# A minibinder against a bacterial family 2 glycosyltransferase

Target, a bacterial glycosyltransferase family 2 protein (possibly a single domain of it): MEDLVSIVVPVYNVEKYLKKSIESILNQTYDNLEVLLVDDGSTDSSGEICDSFIKVDSRIRVFHKENGGLSDARNFGIEHMKGQYVSFIDGDDYISKDYVWKLYHSLKNNNSEVSICSFFIG

Starting minibinder, 69 residues: QERRAFAILIKFRGDKEAWRRKIVELLVEAALGRVKVTNVDGDVTPEEQKELLVRLLKKIGDDVVDFLR

Predicted structure:
């Protein structure tokens, strides 16, 4: 059984990008995820987009808070995560299918506490 | 468009109340070279690695950045 990885996604007024971003996270080859969508008081349709994914995938958890800045949203996600591992993906970014798998296995194979990579979109 | 986005996975243990502090401490230790950091594709120099870790620290808590400078 794979360890739980928490993905914290701070969201503020990213309606143009958010669906693709969430879909890229849900399409990861690493399955055991929780995805915390933290809506930081968006004034566009970002919050509604977050909510629309609740019934799409059971790994999605949505939180709505008053605007406090994306750092505050990231910290909110940290306080609610249940995973032994955490990664942060901005709501206007998307990731390749192997992103989490590569990071997780690099970390495990090297017995490290942090793994990093640069990644390209597209 | 090339996006040199910071991709990081952090392992930690601890009770919920201290999770932020432990993540910040781990990232500070990693930036100082005191904790092993792996590069998935091996394309990040030590200097770039420190810059990326500092950038993540700024995204989590601005108060830590001045300490690292």
């Amino acid at each position: 059984m794979e360890d739980l990885v928490s993905i914290v996604v701070p969201v503020y007024n990213v309606e143009k990008y958010l669906k693709k971003s969430i879909e890229s996270i849900l399409n990861q080859t690493y399955d055991n995820l929780e995805v915390l969508l933290v809506d930081d008081g968006s004034t566009d349709s970002s919050g509604e987009i977050c909510d629309s994914f609740i019934k799409v995938d059971s790994r999605i958890r949505v939180f709505h808070k008053e605007n406090g800045g994306l750092s505050d949203a990231r910290n909110f996600g940290i306080e609610h995560m249940k995973g032994q591992y955490v990664s942060f993906i901005d709501g206007d970014d998307y990731i390749s299918k192997d992103y989490v798998w590569k990071l997780y296995h690099s970390l495990k194979n090297n017995n490290s506490e942090v793994s990093i990579c640069s990644f390209f979109i597209g | 468009q090339e996006r040199r986005a910071f991709a990081i996975l952090i392992k930690f243990r601890g009770d919920k109340e201290a999770w932020r502090r432990k993540i910040v401490e781990l990232l500070v230790e990693a930036a100082l070279g005191r904790v092993k950091v792996t590069n998935v594709d091996g394309d990040v120099t030590p200097e770039e690695q420190k810059e990326l870790l500092v950038r993540l620290l700024k995204k989590i808590g601005d108060d830590v950045v001045d300490f690292l400078r």

In the starting model, the binder's first strand lay between two stretches of the target, Q84 to S87 and E113 to C117, and made backbone hydrogen bonds with both. Its second strand paired with target V114 and I116. The binder's two helices covered a neighbouring surface around target R74, N75, I78 and F88.

All structures here were computed, and every gain or loss in binding reflects how a structure prediction model rated the interface, with nothing measured. Each mutant was built on and compared with the parent, meaning the best design up to that point. Changes always refer to binder residues.

## The strands and flanking helices

L9K+I60S was predicted to weaken binding, and the model could not place the mutant reliably. In the parent, L9 on the first strand sat among target Y85, V86, L103, Y104 and L107, while I60 on the second helix rested against target I78 and F88. Both changes put polar groups on nonpolar surfaces, so either could have been responsible.

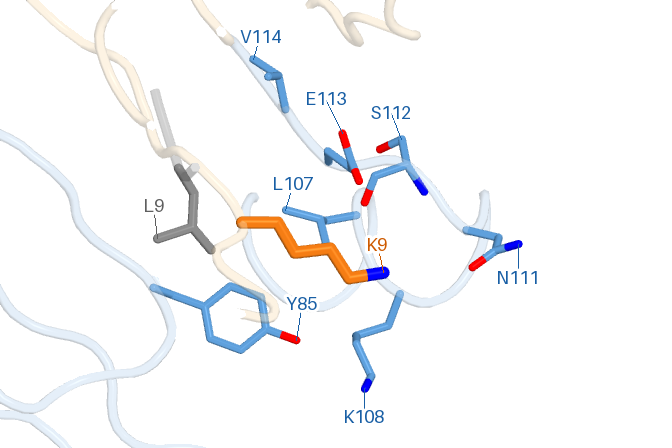
L9K near target Y85, L107 and E113, with the mutant laid onto the parent's pose; in close-ups the old side chain is gray, the new one orange and target residues blue. Dashes in these pictures mark polar contacts in a single prediction; the text goes by what most predictions agree on, which may be fewer bonds.

With L56R+I60F, the modelled interaction also got weaker and the binding mode became uncertain. Both original residues, on the second helix, had touched target F88. Arginine brought a charge to that patch and phenylalanine a bulky, rigid ring, and either may have fitted poorly.

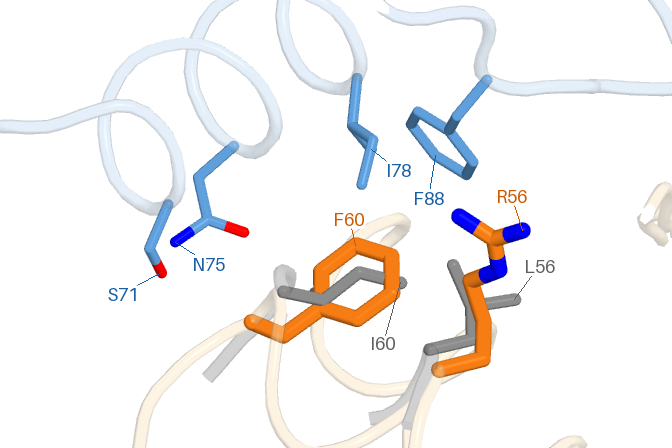
L56R and I60F beside target N75, I78 and F88.

L26F+N39P was predicted to bind worse, again without a dependable pose. L26 on the first helix had leaned on target E113 and V114, and N39 on the second strand on target I116. Proline lacks a backbone NH and may have distorted the strand, though its effect could not be separated from that of the larger ring at 26.

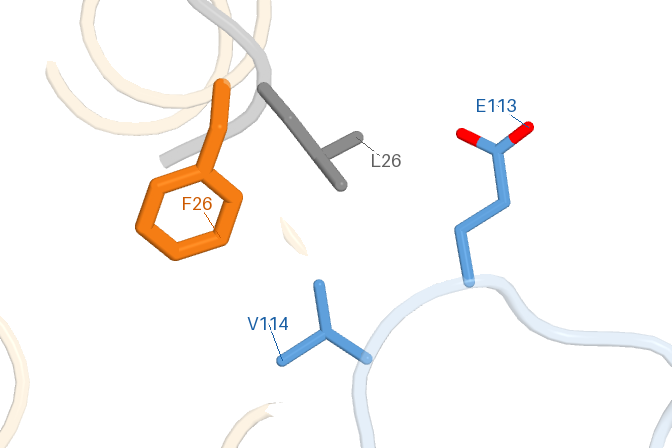
L26F by target E113 and V114, with the mutant laid onto the parent's pose.

R3H+L26F weakened predicted binding too and left the binder's placement unresolved. R3, early in the first strand, had only grazed target F119, F120 and I121. Sharing L26F with the previous mutant cast suspicion on the phenylalanine, but it was never tested alone.

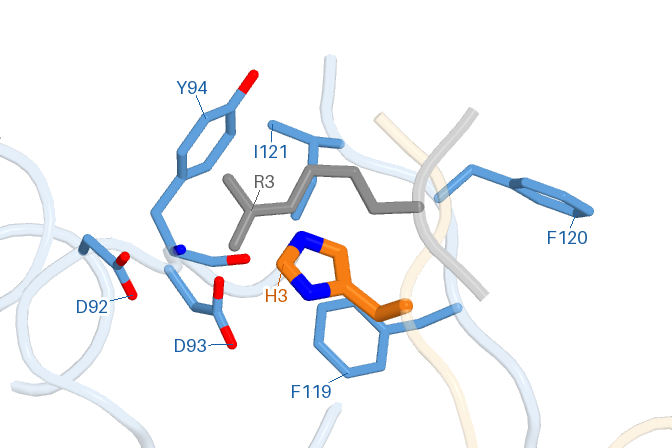
R3H near target D93, F119, F120 and I121, with the mutant laid onto the parent's pose.

L9K+I10R left the modelled interaction about as strong as before. K9 kept contact with target Y85 and L107 and hydrogen bonded to N111, but its backbone partner moved from S115 to E113, suggesting that the strand had slid. R10 lost the isoleucine's contact and backbone bond with target V86. Since lysine at 9 was tolerated here, I60S became the likelier cause of the earlier loss with L9K+I60S.

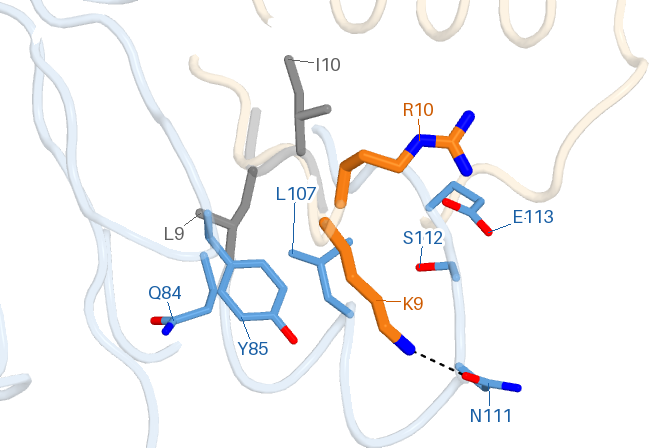
L9K and I10R near target Q84, Y85, L107, N111 and E113, with the parent laid onto the mutant's pose.

N39Y made no real difference to predicted binding. Tyrosine lay against target I116 as asparagine had, and binder Q49 lost its contact with that residue. The larger ring found no additional partner.

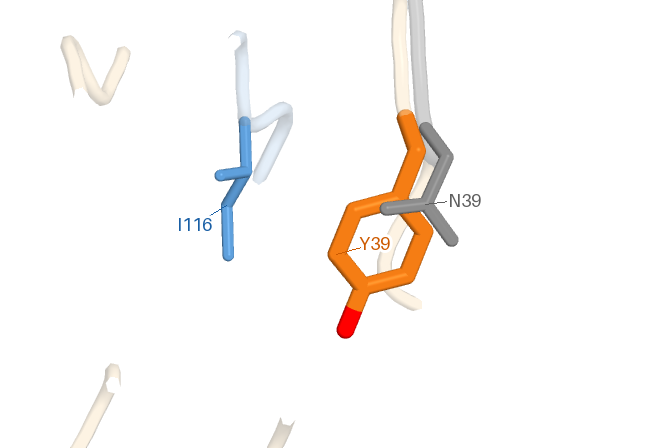
N39Y next to target I116.

K59A was predicted to bind about as well as the parent. On the second helix, alanine gave up the salt bridge to target D90 and a backbone hydrogen bond to R74, but it also removed a positive charge from beside that arginine. These effects may have cancelled. The starting design remained the parent.

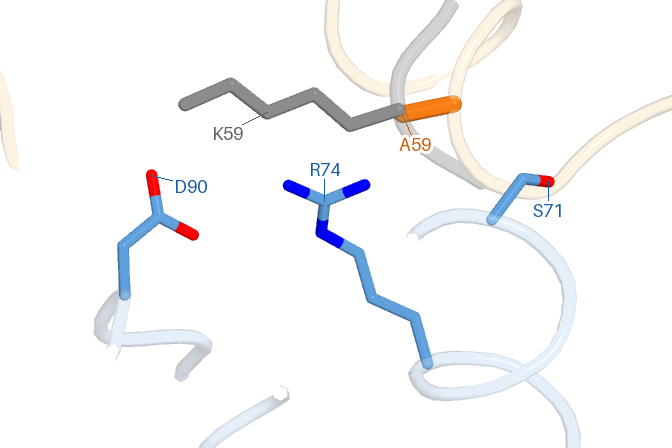
K59A with target S71, R74 and D90.

## Side chains along the paired strands

A7I was predicted to strengthen binding greatly, and it became the parent. Alanine on the first strand had touched target Y99. Isoleucine reached into a pocket formed by target I89, I95, L103, C117 and F119 while keeping the backbone bond to C117. The gain probably came from a longer side chain occupying space that a methyl group had left empty.

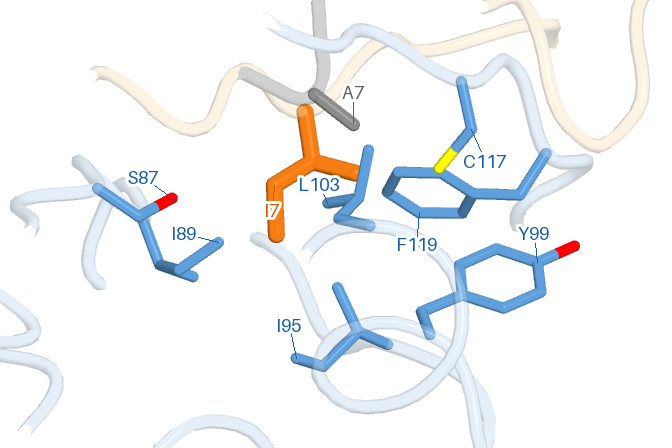
A7I among target I89, I95, Y99, L103, C117 and F119.

T38S+V40A was predicted to bind far worse. On the second strand, serine still hydrogen bonded to target S106 and added bonds to S112 and V114. Alanine in the following loop kept valine's contacts with target K102, L103 and C117. Binder R4, I8 and F12 lost contacts elsewhere while W19 and R20 gained some, so the contacts did not explain so large a drop.

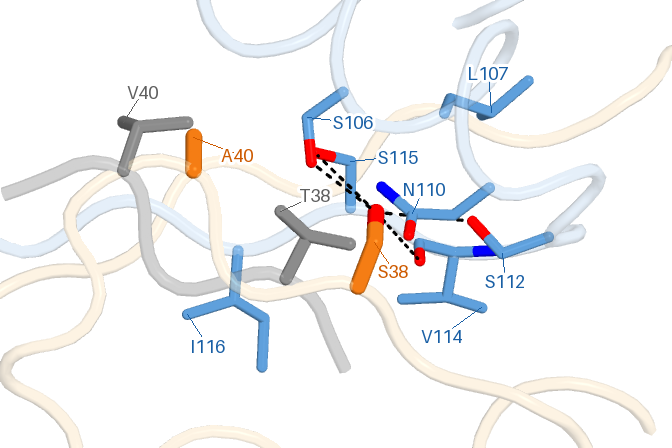
T38S and V40A near target S106, N110, S112, V114 and I116.

## The helix faces and neighbouring strand positions

The modelled interaction got stronger with L26R+I60L, which was carried forward. In this parent L26 had no consistent partner, whereas arginine reached target V114 and formed a salt bridge with E113. L60 kept the contacts with target R74 and F88 and added a backbone hydrogen bond to N75. Unlike serine or phenylalanine, leucine preserved a medium-sized aliphatic side chain there, though neither change could be credited alone.

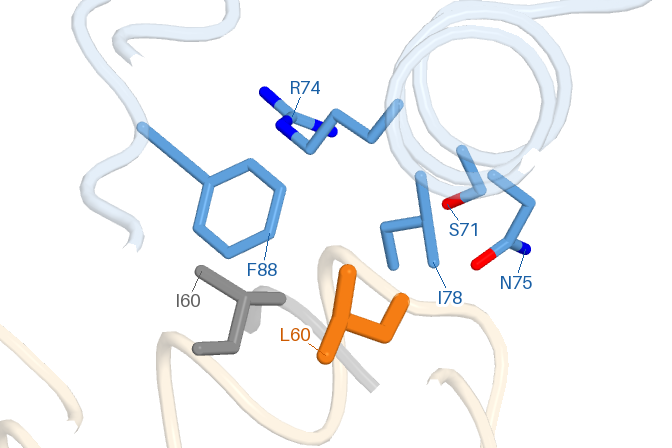
I60L beside target R74, N75, I78 and F88.

T38D+G61N had little effect on predicted binding. Aspartate kept the backbone pairing and the hydrogen bond to target S106, and added bonds to N110 and S112. Those may only have repaid the cost of partly burying a charge. In the loop after the second helix, G61 had brushed target S71, and asparagine found no lasting partner.

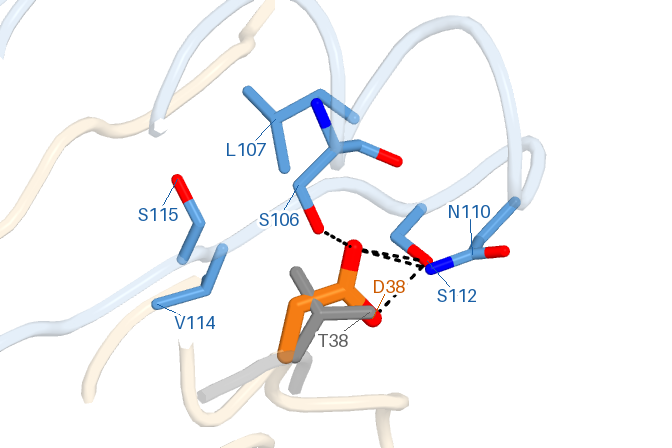
T38D with target S106, N110, S112 and S115.

I8F sharply weakened predicted binding. Isoleucine had rested on target I116, with a backbone hydrogen bond to S87. Phenylalanine instead lay among target V5, Y85, S87, V100, L103 and Y104, partly the site that binder L9 had occupied. Binder R3 also lost its salt bridge to target D93 and its backbone bond to I121. The ring apparently did not fit in the old place and pushed the first strand out of register.

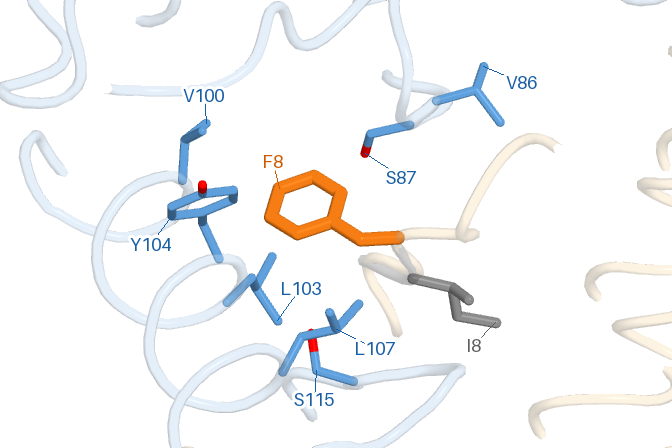
I8F among target S87, V100, L103 and Y104, with the parent laid onto the mutant's pose.

R26T+L52E was predicted to bind better and became the parent. Threonine gave up the salt bridge to target E113 and kept only marginal contact there, so that bridge appeared dispensable. On the second helix, E52 skimmed target I116 just as leucine had. Neither site accounted for the gain, although new contacts appeared from binder R4, K11 and V44 to target S118, L107 and C117, respectively.

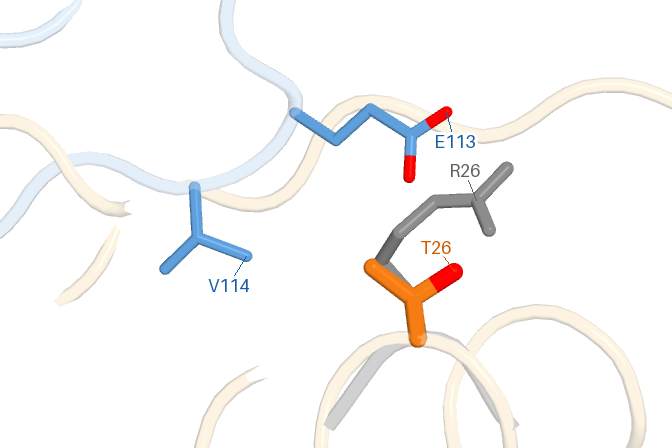
R26T near target E113 and V114.

## Strand ends, pocket and loops

With A5K+N39Q, the modelled interaction held steady. K5 on the first strand kept alanine's contacts with target F119 and I121 and formed a salt bridge to D93. Binder R3 lost its own bridge to D93, so one charge pair seemed simply to replace another. Q39 made somewhat firmer contact with target I116.

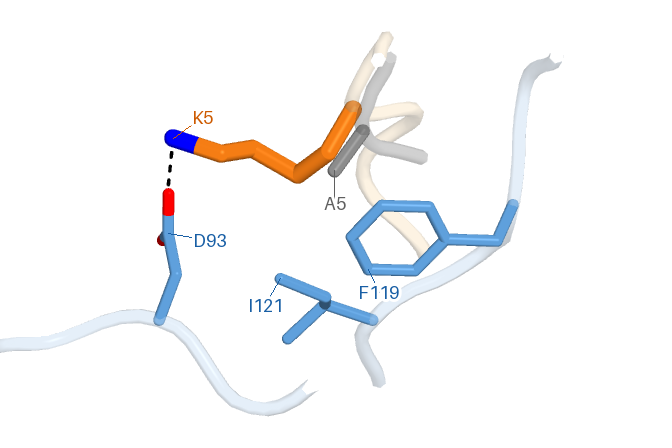
A5K with target D93, F119 and I121.

E2R+I7E was predicted to leave binding essentially unchanged. Near the N-terminus, R2 lay against target F120 as glutamate had. E7 lost target L103 and sat near the like charge of D93, yet it still touched I89, I95 and F119 and kept the backbone bond to C117. This hinted that reach mattered more at position 7 than strict hydrophobicity, though E2R may have masked a cost.

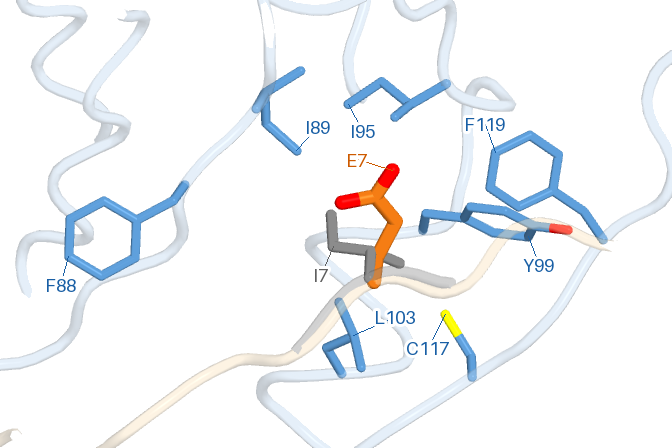
I7E among target I89, I95, L103, C117 and F119.

K36R+D41G neither raised nor lowered predicted binding appreciably. In the loop before the second strand, arginine preserved lysine's contact with target S112 and still hydrogen bonded to N110. D41, in the loop after it, had only fleetingly met target K102, so glycine had little to lose.

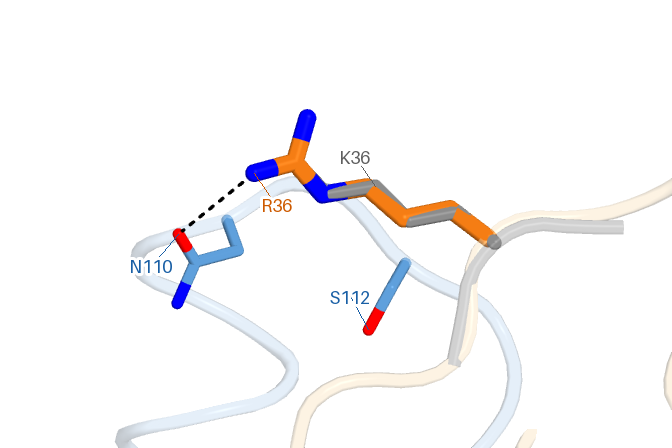
K36R beside target N110 and S112.

V40A alone was predicted to bind much like the parent. Alanine lost target C117 but retained K102, L103 and the backbone bond to I116, and binder D41 gained a backbone bond to target S118. The large loss with T38S+V40A therefore more likely involved the serine or the combination, although that mutant had a different parent.

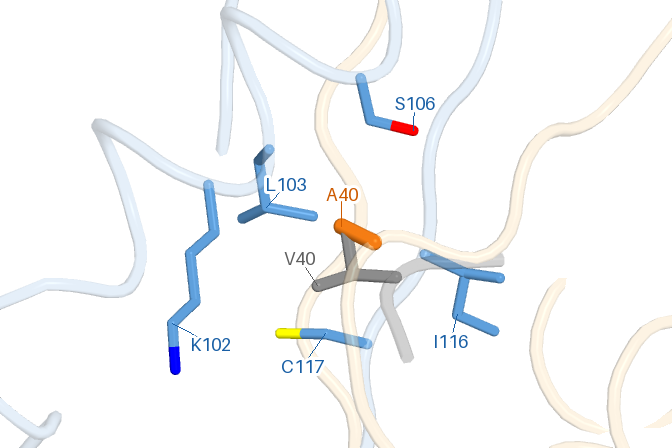
V40A with target K102, L103, I116 and C117.

## The complex and what the target wants

The best design carried A7I+L26T+L52E+I60L. It had a confidently modelled interface and was predicted to bind far better than the starting design.

Its sequence: QERRAFIILIKFRGDKEAWRRKIVETLVEAALGRVKVTNVDGDVTPEEQKEELVRLLKKLGDDVVDFLR

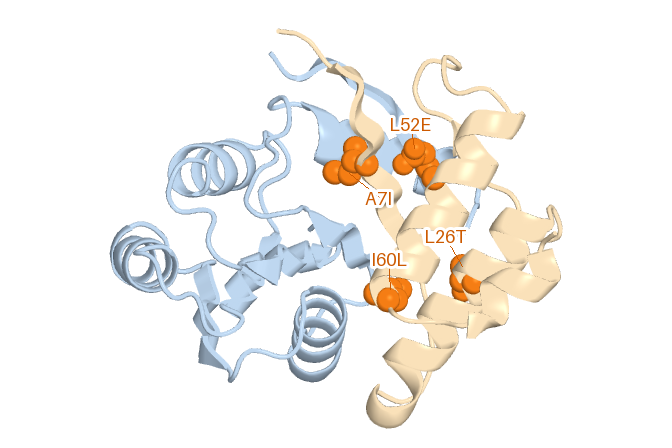
The whole final complex, with the target pale blue, the binder pale orange and side chains that differ from the start as orange spheres.

The predictions favor a binder whose first strand, from R3 to K11, pairs with the target backbone and stays in register. Position 7 needs a side chain long enough to reach target I89, I95 and F119, and isoleucine there gave the clearest gain. Position 8 is best kept as isoleucine, since phenylalanine brought a large predicted loss. L9 and I10 cover the nonpolar surface around target Y85 and V86, although a charged pair was tolerated in the starting design, with altered strand pairing.

On the second strand, the models favor threonine or aspartate at 38, hydrogen bonded to target S106, while position 40 can be valine or alanine. On the second helix they favor leucine at 56 and leucine or isoleucine at 60, against target F88. Position 26 needs no direct contact, and extra hydrogen bonds or salt bridges did not reliably improve predicted binding. Besides I8F, the changes to avoid are L26F, T38S, N39P, L56R, I60S and I60F, bearing in mind that each of these six was seen only alongside another change.